# Nanobody substitutions at a STAS domain surface

The nanobody covers a patch of helices and adjoining loops on a STAS domain-containing protein from Cytophagales, where histidines and small alanines lie among charged side chains.

Target sequence: MDVYHEILPDRYVLLLTESPVSANGTAADTLARCLLQAWRSGKTSVWVDCSRLHHLPANARDLLLRYQKRLGRRSVKLVLSKPNAEVQHAFADVAPDARPEIRTTEAQPE

Starting nanobody: EVQLVESGGGVVQPGGSLRLSCVASRIVSLSGDMAWYRQTPGNQRDWLATIYSSGILAYADSVKGRFTVSRDNAKNTVYLQMNSLRPEDTALYYCRDYDNNYWGQGTLVTVSS

Computed backbone of the complex, before any changes:
């Protein structure tokens, strides 16, 4: 899994992608650094674009839950956009108010 | 070379049950994130269930309450218990190892009277 970021005026955006080469163990460290930067950014929402992700690794799932809690303390939304079926259900064991918001249709009008 | 081997498929009547097994054909631990998929001819593989390395389980809506994924680390085996089978469950069933990006060859399940 590879992690990229973009800072927009109203939101912090993360893009998660499949890695064609095993990125060893560094993907979770990169995600953690980006989530910390997002938390420090002062943005009112953090958007995680899952459109290019087939599987959310367990350690990345746990990081997103940790930051859901941290961002929620500041009333900052954590949103997963365009997840596949598996990623949509990755948080099924977590109460709806304690997990990231799932958006299967991102606000990208045609 | 095939790294994962599914077994336990067969022909069953509607309402019946089957238990699928997934084992590694090499010295590979199946203690990581593992999943089951199925495929009908001309369609993409559909995700069914995931067992995370943490033991957390996730299910597709189409099988939730009927299918159960489990793991026996001592036997290095992942299972799919399928209950209340329906004709639309007829498919080739695959297990997947996310850590190594392995797929099995599939085991055929046919649900028909």
């Amino acid at each position: 899994m590879d992690v990229y970021h973009e800072i927009l005026p109203d939101r912090y955006v993360l893009l998660l992608t499949e890695s064609p080469v095993s990125a060893n163990g560094t993907a979770a460290d990169t995600l953690a650094r980006c989530l910390l930067q997002a938390w420090r950014s002062g943005k009112t929402s953090v958007w995680v674009d899952c459109s290019r992700l087939h599987h959310l690794p367990a350690n990345a799932r746990d990081l997103l839950l940790r930051y859901q809690k941290r961002l929620g303390r500041r009333s900052v939304k954590l949103v997963l956009s365009k997840p596949n079926a598996e990623v949509q259900h990755a948080f099924a064991d977590v109460a709806p108010d304690a997990r990231p918001e799932i958006r299967t249709t991102e606000a990208q009008p045609e | 070379e095939v790294q994962l081997v599914e077994s336990g498929g067969g022909v069953v009547q509607p309402g019946g049950s089957l238990r699928l097994s997934c084992v590694a054909s090499r010295i590979v631990s199946l203690s990581g994130d593992m999943a089951w998929y199925r495929q009908t001819p001309g369609n993409q593989r559909d995700w069914l269930a995931t067992i995370y390395s943490s033991g957390i389980l996730a299910y597709a809506d189409s099988v939730k309450g009927r299918f159960t994924v489990s793991r026996d680390n001592a036997k290095n085996t992942v299972y799919l218990q399928m209950n209340s089978l329906r004709p639309e469950d007829t498919a080739l069933y695959y297990c997947r190892d996310y850590d190594n990006n392995y797929w099995g060859q599939g085991t055929l399940v046919t649900v028909s009277s």

All structures and outcomes here come from computer predictions of the interface, not from measurements. Numbering is sequential along each chain, and CDR1 to CDR3 are the nanobody's binding loops. The starting design is the first running best.

## Trial 1: T50E

Binder Thr50, in CDR2, hydrogen-bonds to target Glu86. Is T50E predicted to improve binding, or is it a liability?

Prediction: It is a serious liability. No reliable pose emerges, probably because a longer, negative side chain now faces the target's carboxylate.

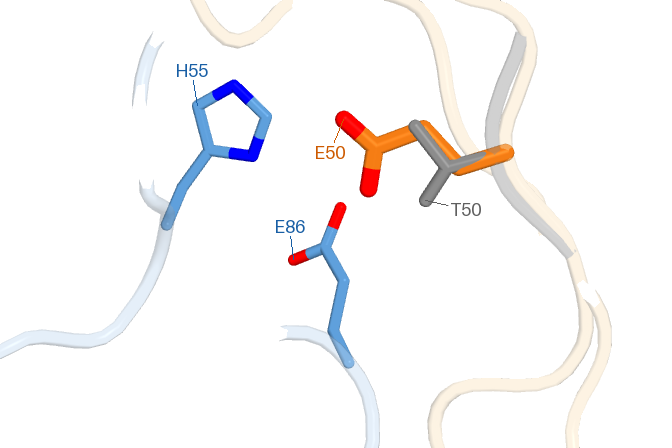
T50E overlaid on the earlier pose near target His55 and Glu86, with the old side chain gray, the new one orange and target residues blue. The close-ups each come from a single predicted structure, whose polar contacts are dashed; a bond that most other predictions lack is treated as absent in the text.

## Trial 2: V28I+A58R+N101D

Binder Ala58 (CDR2) rests against target His89, while binder Val28 (CDR1) and Asn101 (CDR3) lack steady contacts. Do these substitutions tighten or loosen the modelled complex?

Prediction: They loosen it greatly, leaving no dependable pose. Repulsion between the new arginine and target Arg61 may contribute.

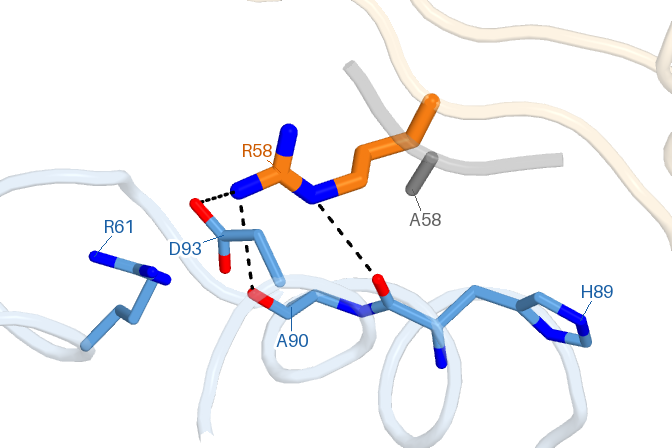
A58R near target Arg61, His89 and Asp93.

## Trial 3: T50K+S53L+Y98T

Binder Thr50 and Tyr98 (CDR3) hydrogen-bond to target Glu86, and binder Ser53 (CDR2) grazes target Ala58. On a budget reserved for predicted improvements, does this variant qualify?

Prediction: It doesn't; expected binding falls sharply. Its placement is uncertain, plausibly because both partners of Glu86 change together.

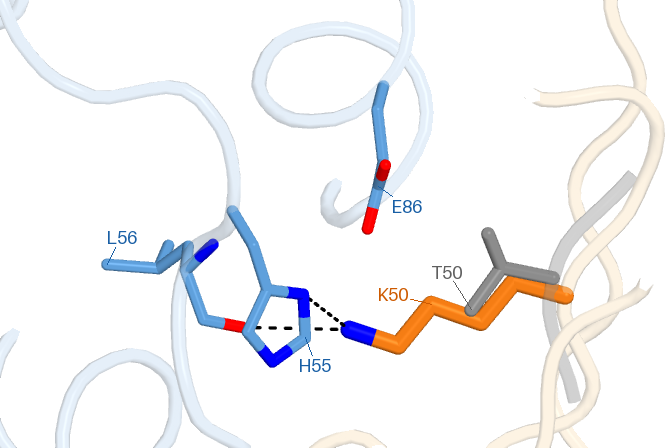
T50K near target His55 and Glu86.

## Trial 4: D33E+Y52F+I56G

Binder Asp33 (CDR1) hydrogen-bonds to target His55 and the backbone of target Ala58. In CDR2, Tyr52 packs against both, and Ile56 against target Arg61. Is this variant expected to bind more or less avidly than the running best?

Prediction: Far less avidly, with no settled pose. A longer acid, a missing hydroxyl or a more flexible loop could each be responsible.

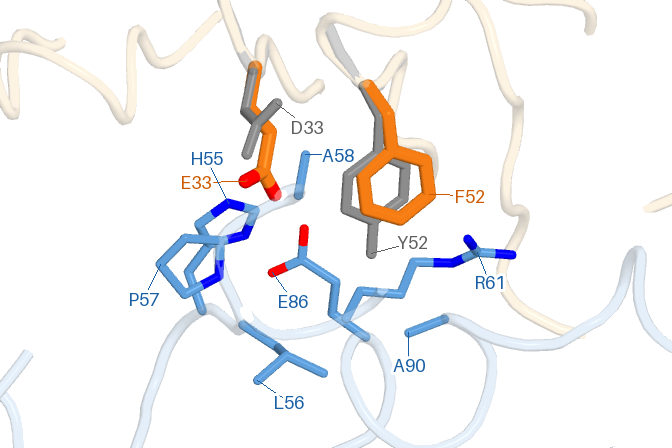
Y52F and D33E overlaid on the earlier pose near target His55, Ala58 and Arg61.

## Trial 5: Y98W

Binder Tyr98 packs against target His55 and Glu86, hydrogen-bonding to the latter. Does Y98W improve predicted binding, or is it a liability?

Prediction: It is a major liability, and no convincing complex forms. Tryptophan is still aromatic, so tyrosine's hydroxyl or its particular shape probably matters.

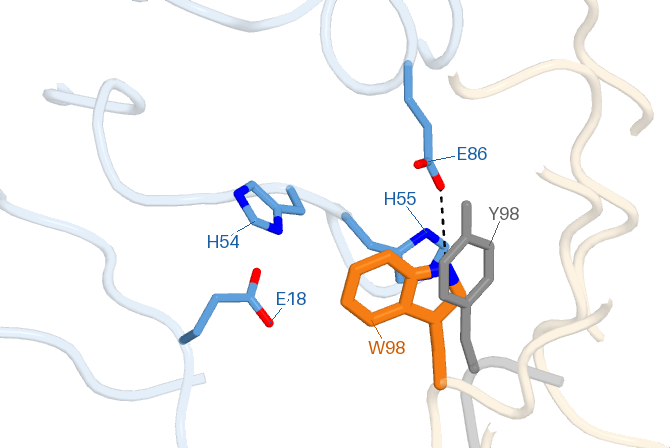
Y98W near target His54, His55 and Glu86.

## Trial 6: A58Q

Binder Ala58 offers target His89 just a methyl group. Does glutamine tighten or loosen the modelled complex?

Prediction: It loosens it. Glutamine packs against target His89 and Ala90 and hydrogen-bonds to their backbones and to target Asp93, but binder Ile56 loses target Arg61. The new bonds may not repay that loss and the cost of stripping water from an amide.

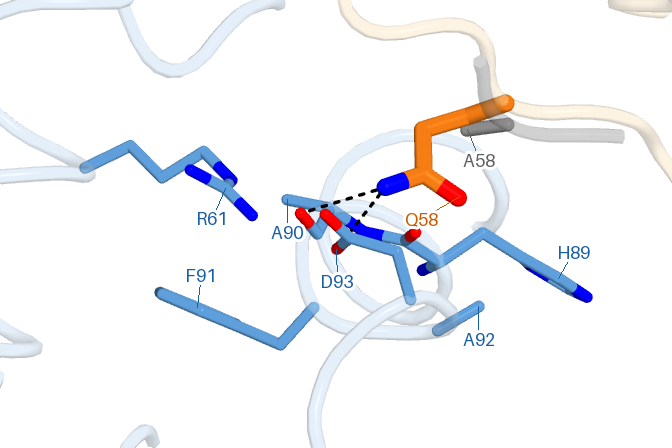
A58Q near target His89, Ala90 and Asp93.

## Trial 7: T50K+Y52F+A58L

In CDR2, Thr50 meets target Glu86, Tyr52 meets target His55 and Ala58, and the binder's Ala58 meets target His89. Does this trio merit a budget limited to predicted gains?

Prediction: No; computed binding drops steeply, without a trustworthy pose. Lysine may be too long despite complementing Glu86 in charge, though its effect is not isolated.

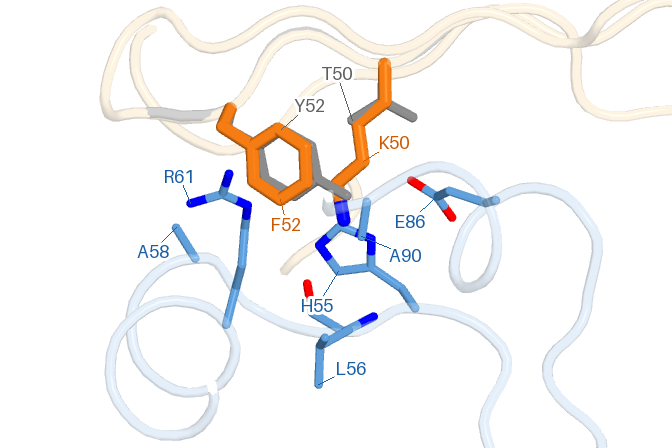
Y52F and T50K overlaid on the earlier pose near target His55 and Glu86.

## Trial 8: V28I+L57T+A58I

Binder Val28 and Leu57 (CDR2) have no steady partners, while binder Ala58 touches target His89. Is this variant predicted to bind more or less avidly?

Prediction: More avidly, and it becomes the running best. Binder Ile58 packs against target His89 and Ala90, and binder Tyr52 gains target Arg61. Binder Ile28 and Thr57 make no lasting contact, so added nonpolar packing at 58 is a plausible cause, but the three substitutions are not separated.

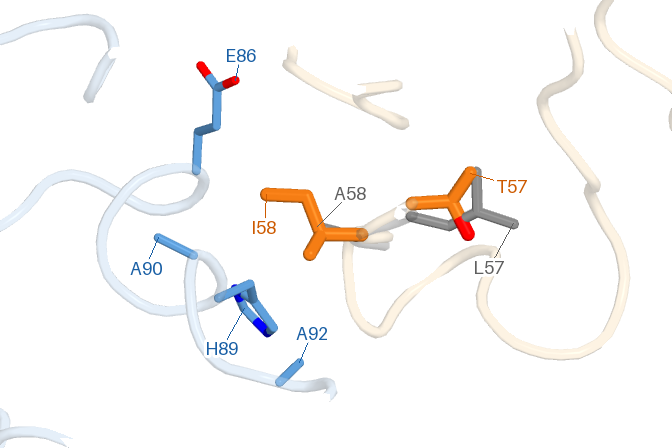
A58I and L57T near target His89 and Ala90.

## Trial 9: I56T

Binder Ile56 now lies against target Asp93. Is threonine a predicted improvement or a liability?

Prediction: A liability. Threonine still touches Asp93, so the contacts do not explain the decline.

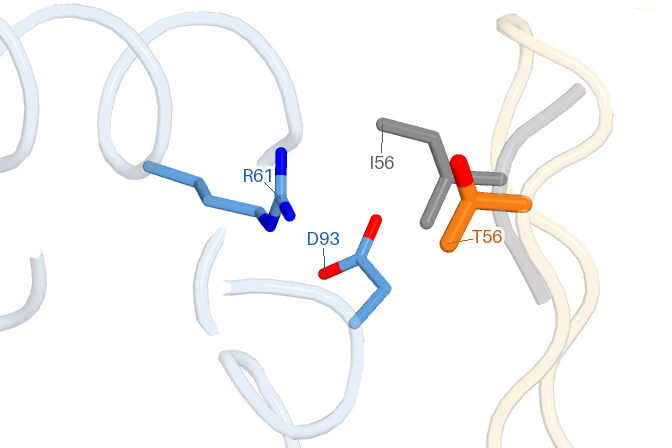
I56T near target Arg61 and Asp93.

## Trial 10: T50I+I58R+Y98L

Binder Thr50 and Tyr98 hydrogen-bond to target Glu86, and binder Ile58 covers target His89 and Ala90. Does replacing all three tighten or loosen the computed complex?

Prediction: It loosens it severely, and the pose is unresolved. Isoleucine and leucine side chains cannot hydrogen-bond to Glu86, which likely contributes.

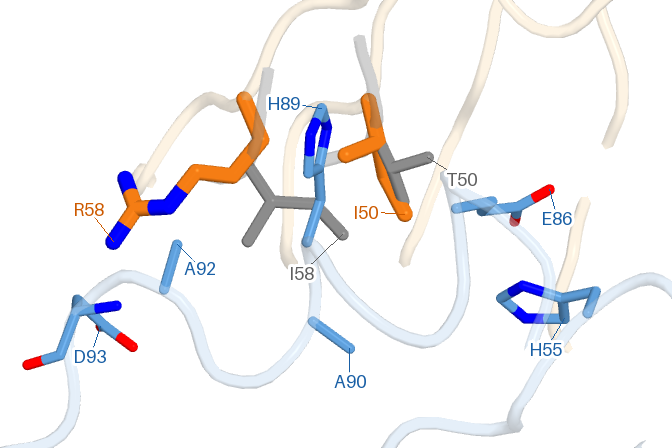
I58R and T50I near target Glu86, His89 and Asp93.

## Trial 11: N101D

Binder Asn101 has no stable contact with the target. If only predicted improvements are funded, does N101D qualify?

Prediction: It doesn't; modelled binding is about flat, and the running best stays. Aspartate also finds no partner, which probably makes its charge unimportant.

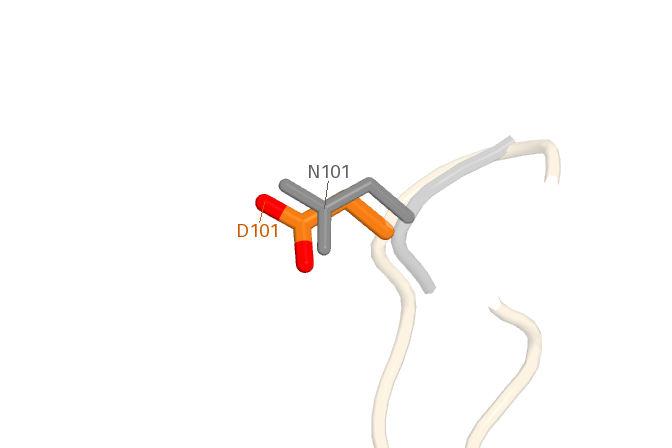
N101D, with no target residue close enough to draw.

## Trial 12: D33R+Y52H+D99Q

Binder Asp33 and Tyr52 both engage target His55 and Ala58, while binder Asp99 (CDR3) brushes target Ser22. Should we expect more or less avid binding?

Prediction: Much less avid, with no credible pose. Arginine probably cannot reproduce aspartate's hydrogen bonds, though the other substitutions may share the blame.

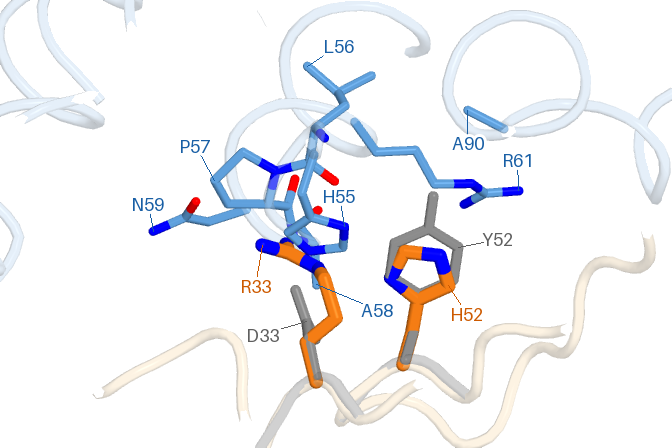
D33R and Y52H overlaid on the earlier pose near target His55 and Ala58.

## Trial 13: T50K+S53I+I58Y

In CDR2, Thr50 bonds to target Glu86, Ser53 skims target Ala58, and Ile58 covers target His89 and Ala90. Do these substitutions help predicted binding, or are they a liability?

Prediction: They are a heavy liability. The nanobody cannot be placed reliably, perhaps because three larger side chains crowd the interface.

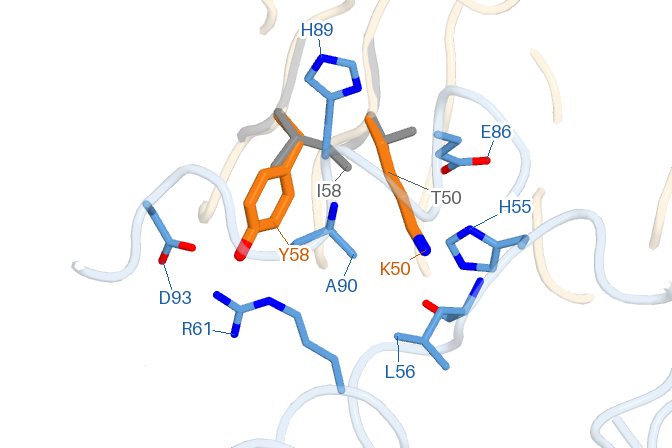
I58Y and T50K overlaid on the earlier pose near target Glu86 and His89.

## Trial 14: T50R+I58L+Y98I

Binder Thr50 and Tyr98 hold target Glu86, and binder Ile58 sits against target His89 and Ala90. Does the modelled complex tighten or loosen?

Prediction: It loosens markedly and has no clear pose. Arginine could in principle pair with Glu86, but apparently cannot stand in for the lost hydroxyls here.

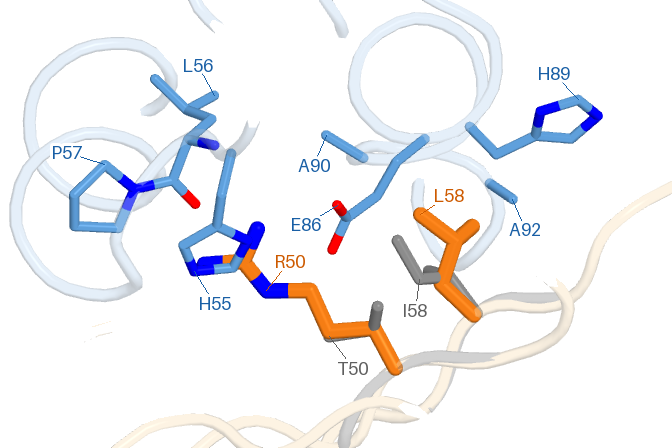
I58L and T50R overlaid on the earlier pose near target Glu86 and His89.

## Trial 15: I58R

Binder Ile58 gives target His89 and Ala90 a nonpolar partner. Does arginine alone earn a place in a budget for predicted gains?

Prediction: No; computed binding falls a long way. Arginine forms a salt bridge with target Asp93 and bonds to the His89 backbone, but approaches the positive target Arg61. Binder Arg96 gains a hydrogen bond to target His54, while binder Asp33, Tyr52 and Ile56 lose target Ala58, Arg61 and Asp93, respectively. Repulsion and disturbed neighbors seem to outweigh the salt bridge.

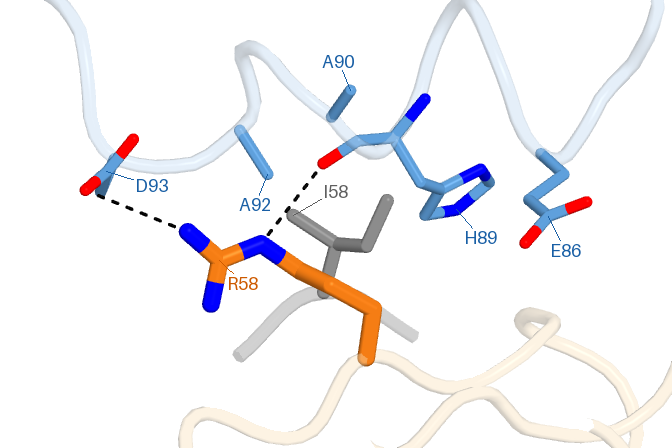
I58R near target His89, Ala90 and Asp93.

## Trial 16: S54T

Binder Ser54, in CDR2, makes no persistent target contact. Is S54T expected to bind more or less avidly than the running best?

Prediction: More avidly, and it is carried forward. Threonine only grazes target Asp62, too little to explain the gain; its branched side chain might steady the loop.

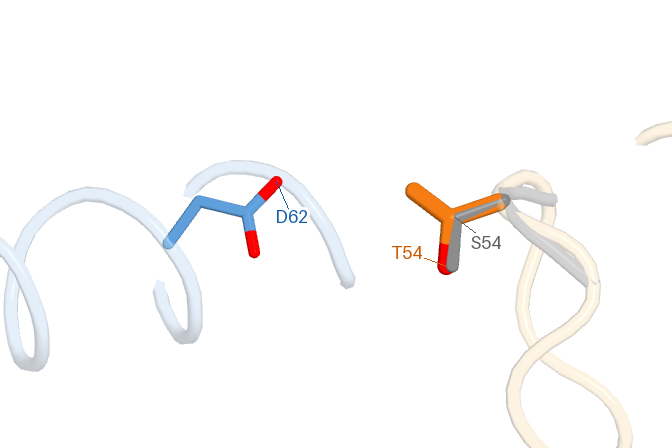
S54T near target Asp62.

## Trial 17: I58N

Binder Ile58 still packs against target His89 and Ala90. Does asparagine improve modelled binding, or is it a liability?

Prediction: It is a severe liability, yielding no dependable pose. As with glutamine and arginine, a polar side chain seems ill suited here.

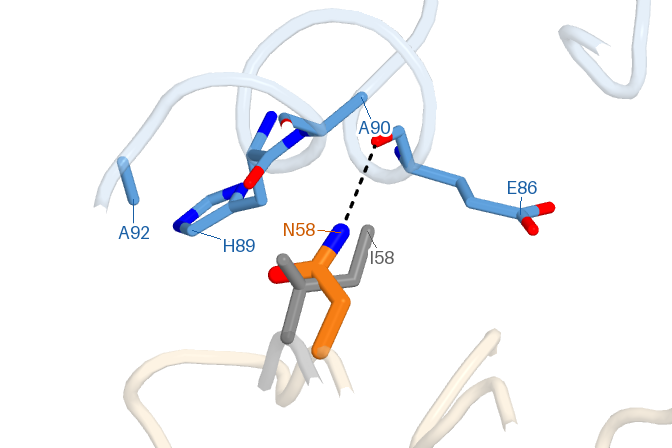
I58N near target His89 and Ala90.

## Trial 18: Y52D+I58R+Y98T

Binder Tyr52 and Tyr98 both lean on target His55, and binder Ile58 on target His89 and Ala90. Do these substitutions tighten or loosen the predicted complex?

Prediction: They loosen it drastically. No firm pose appears, plausibly because two rings are lost alongside an arginine substitution already unfavorable alone.

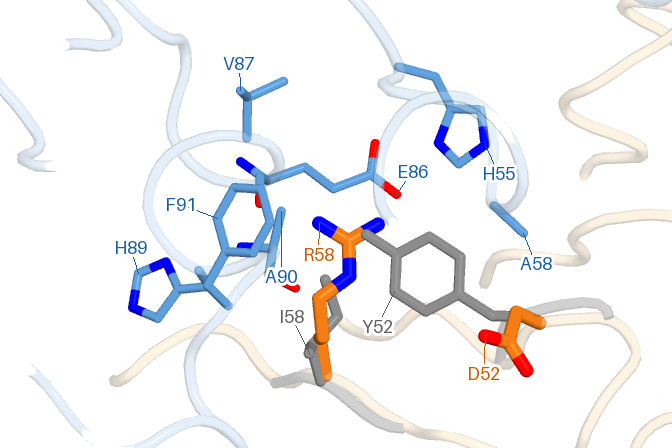
Y52D and I58R overlaid on the earlier pose near target His55 and His89.

## Trial 19: Y52K

Binder Tyr52 packs against target His55, Ala58 and Arg61. With funds only for predicted improvements, does Y52K qualify?

Prediction: It doesn't; expected binding plunges and the pose is uncertain. Lysine lacks the flat ring and may repel Arg61.

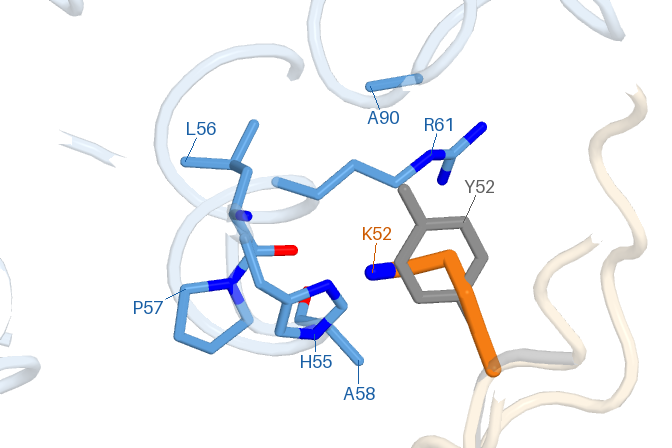
Y52K overlaid on the earlier pose near target His55, Ala58 and Arg61.

## V28I+S54T+L57T+A58I

The overall best comes from trial 16. It has a confidently modelled interface and is predicted to bind far better than the start.

Final sequence: EVQLVESGGGVVQPGGSLRLSCVASRIISLSGDMAWYRQTPGNQRDWLATIYSTGITIYADSVKGRFTVSRDNAKNTVYLQMNSLRPEDTALYYCRDYDNNYWGQGTLVTVSS

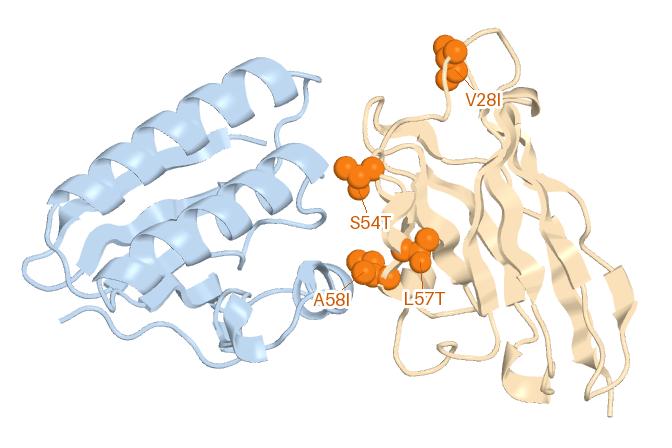
The final complex, with the target pale blue, the binder pale orange and side chains that differ from the start as orange spheres.

The predictions favor keeping the binder's core around target His55 and Glu86: a short acid at 33, a small hydroxyl side chain at 50, and tyrosines at 52 and 98. The evidence for Asp33 is less direct, since it changes only in combinations. In the binder's framework, Trp47 packs against target Ala85, Glu86 and His89, and Asp61 hydrogen-bonds to that histidine; neither is varied. The backbone of binder Asp99 also bonds to target Ser22.

Around this core, the predictions favor isoleucine at binder positions 56 and 58 and threonine at 54. They disfavor charged or larger residues at 50, lysine at 52, tryptophan at 98 and polar side chains at 58, even those that add hydrogen bonds or a salt bridge.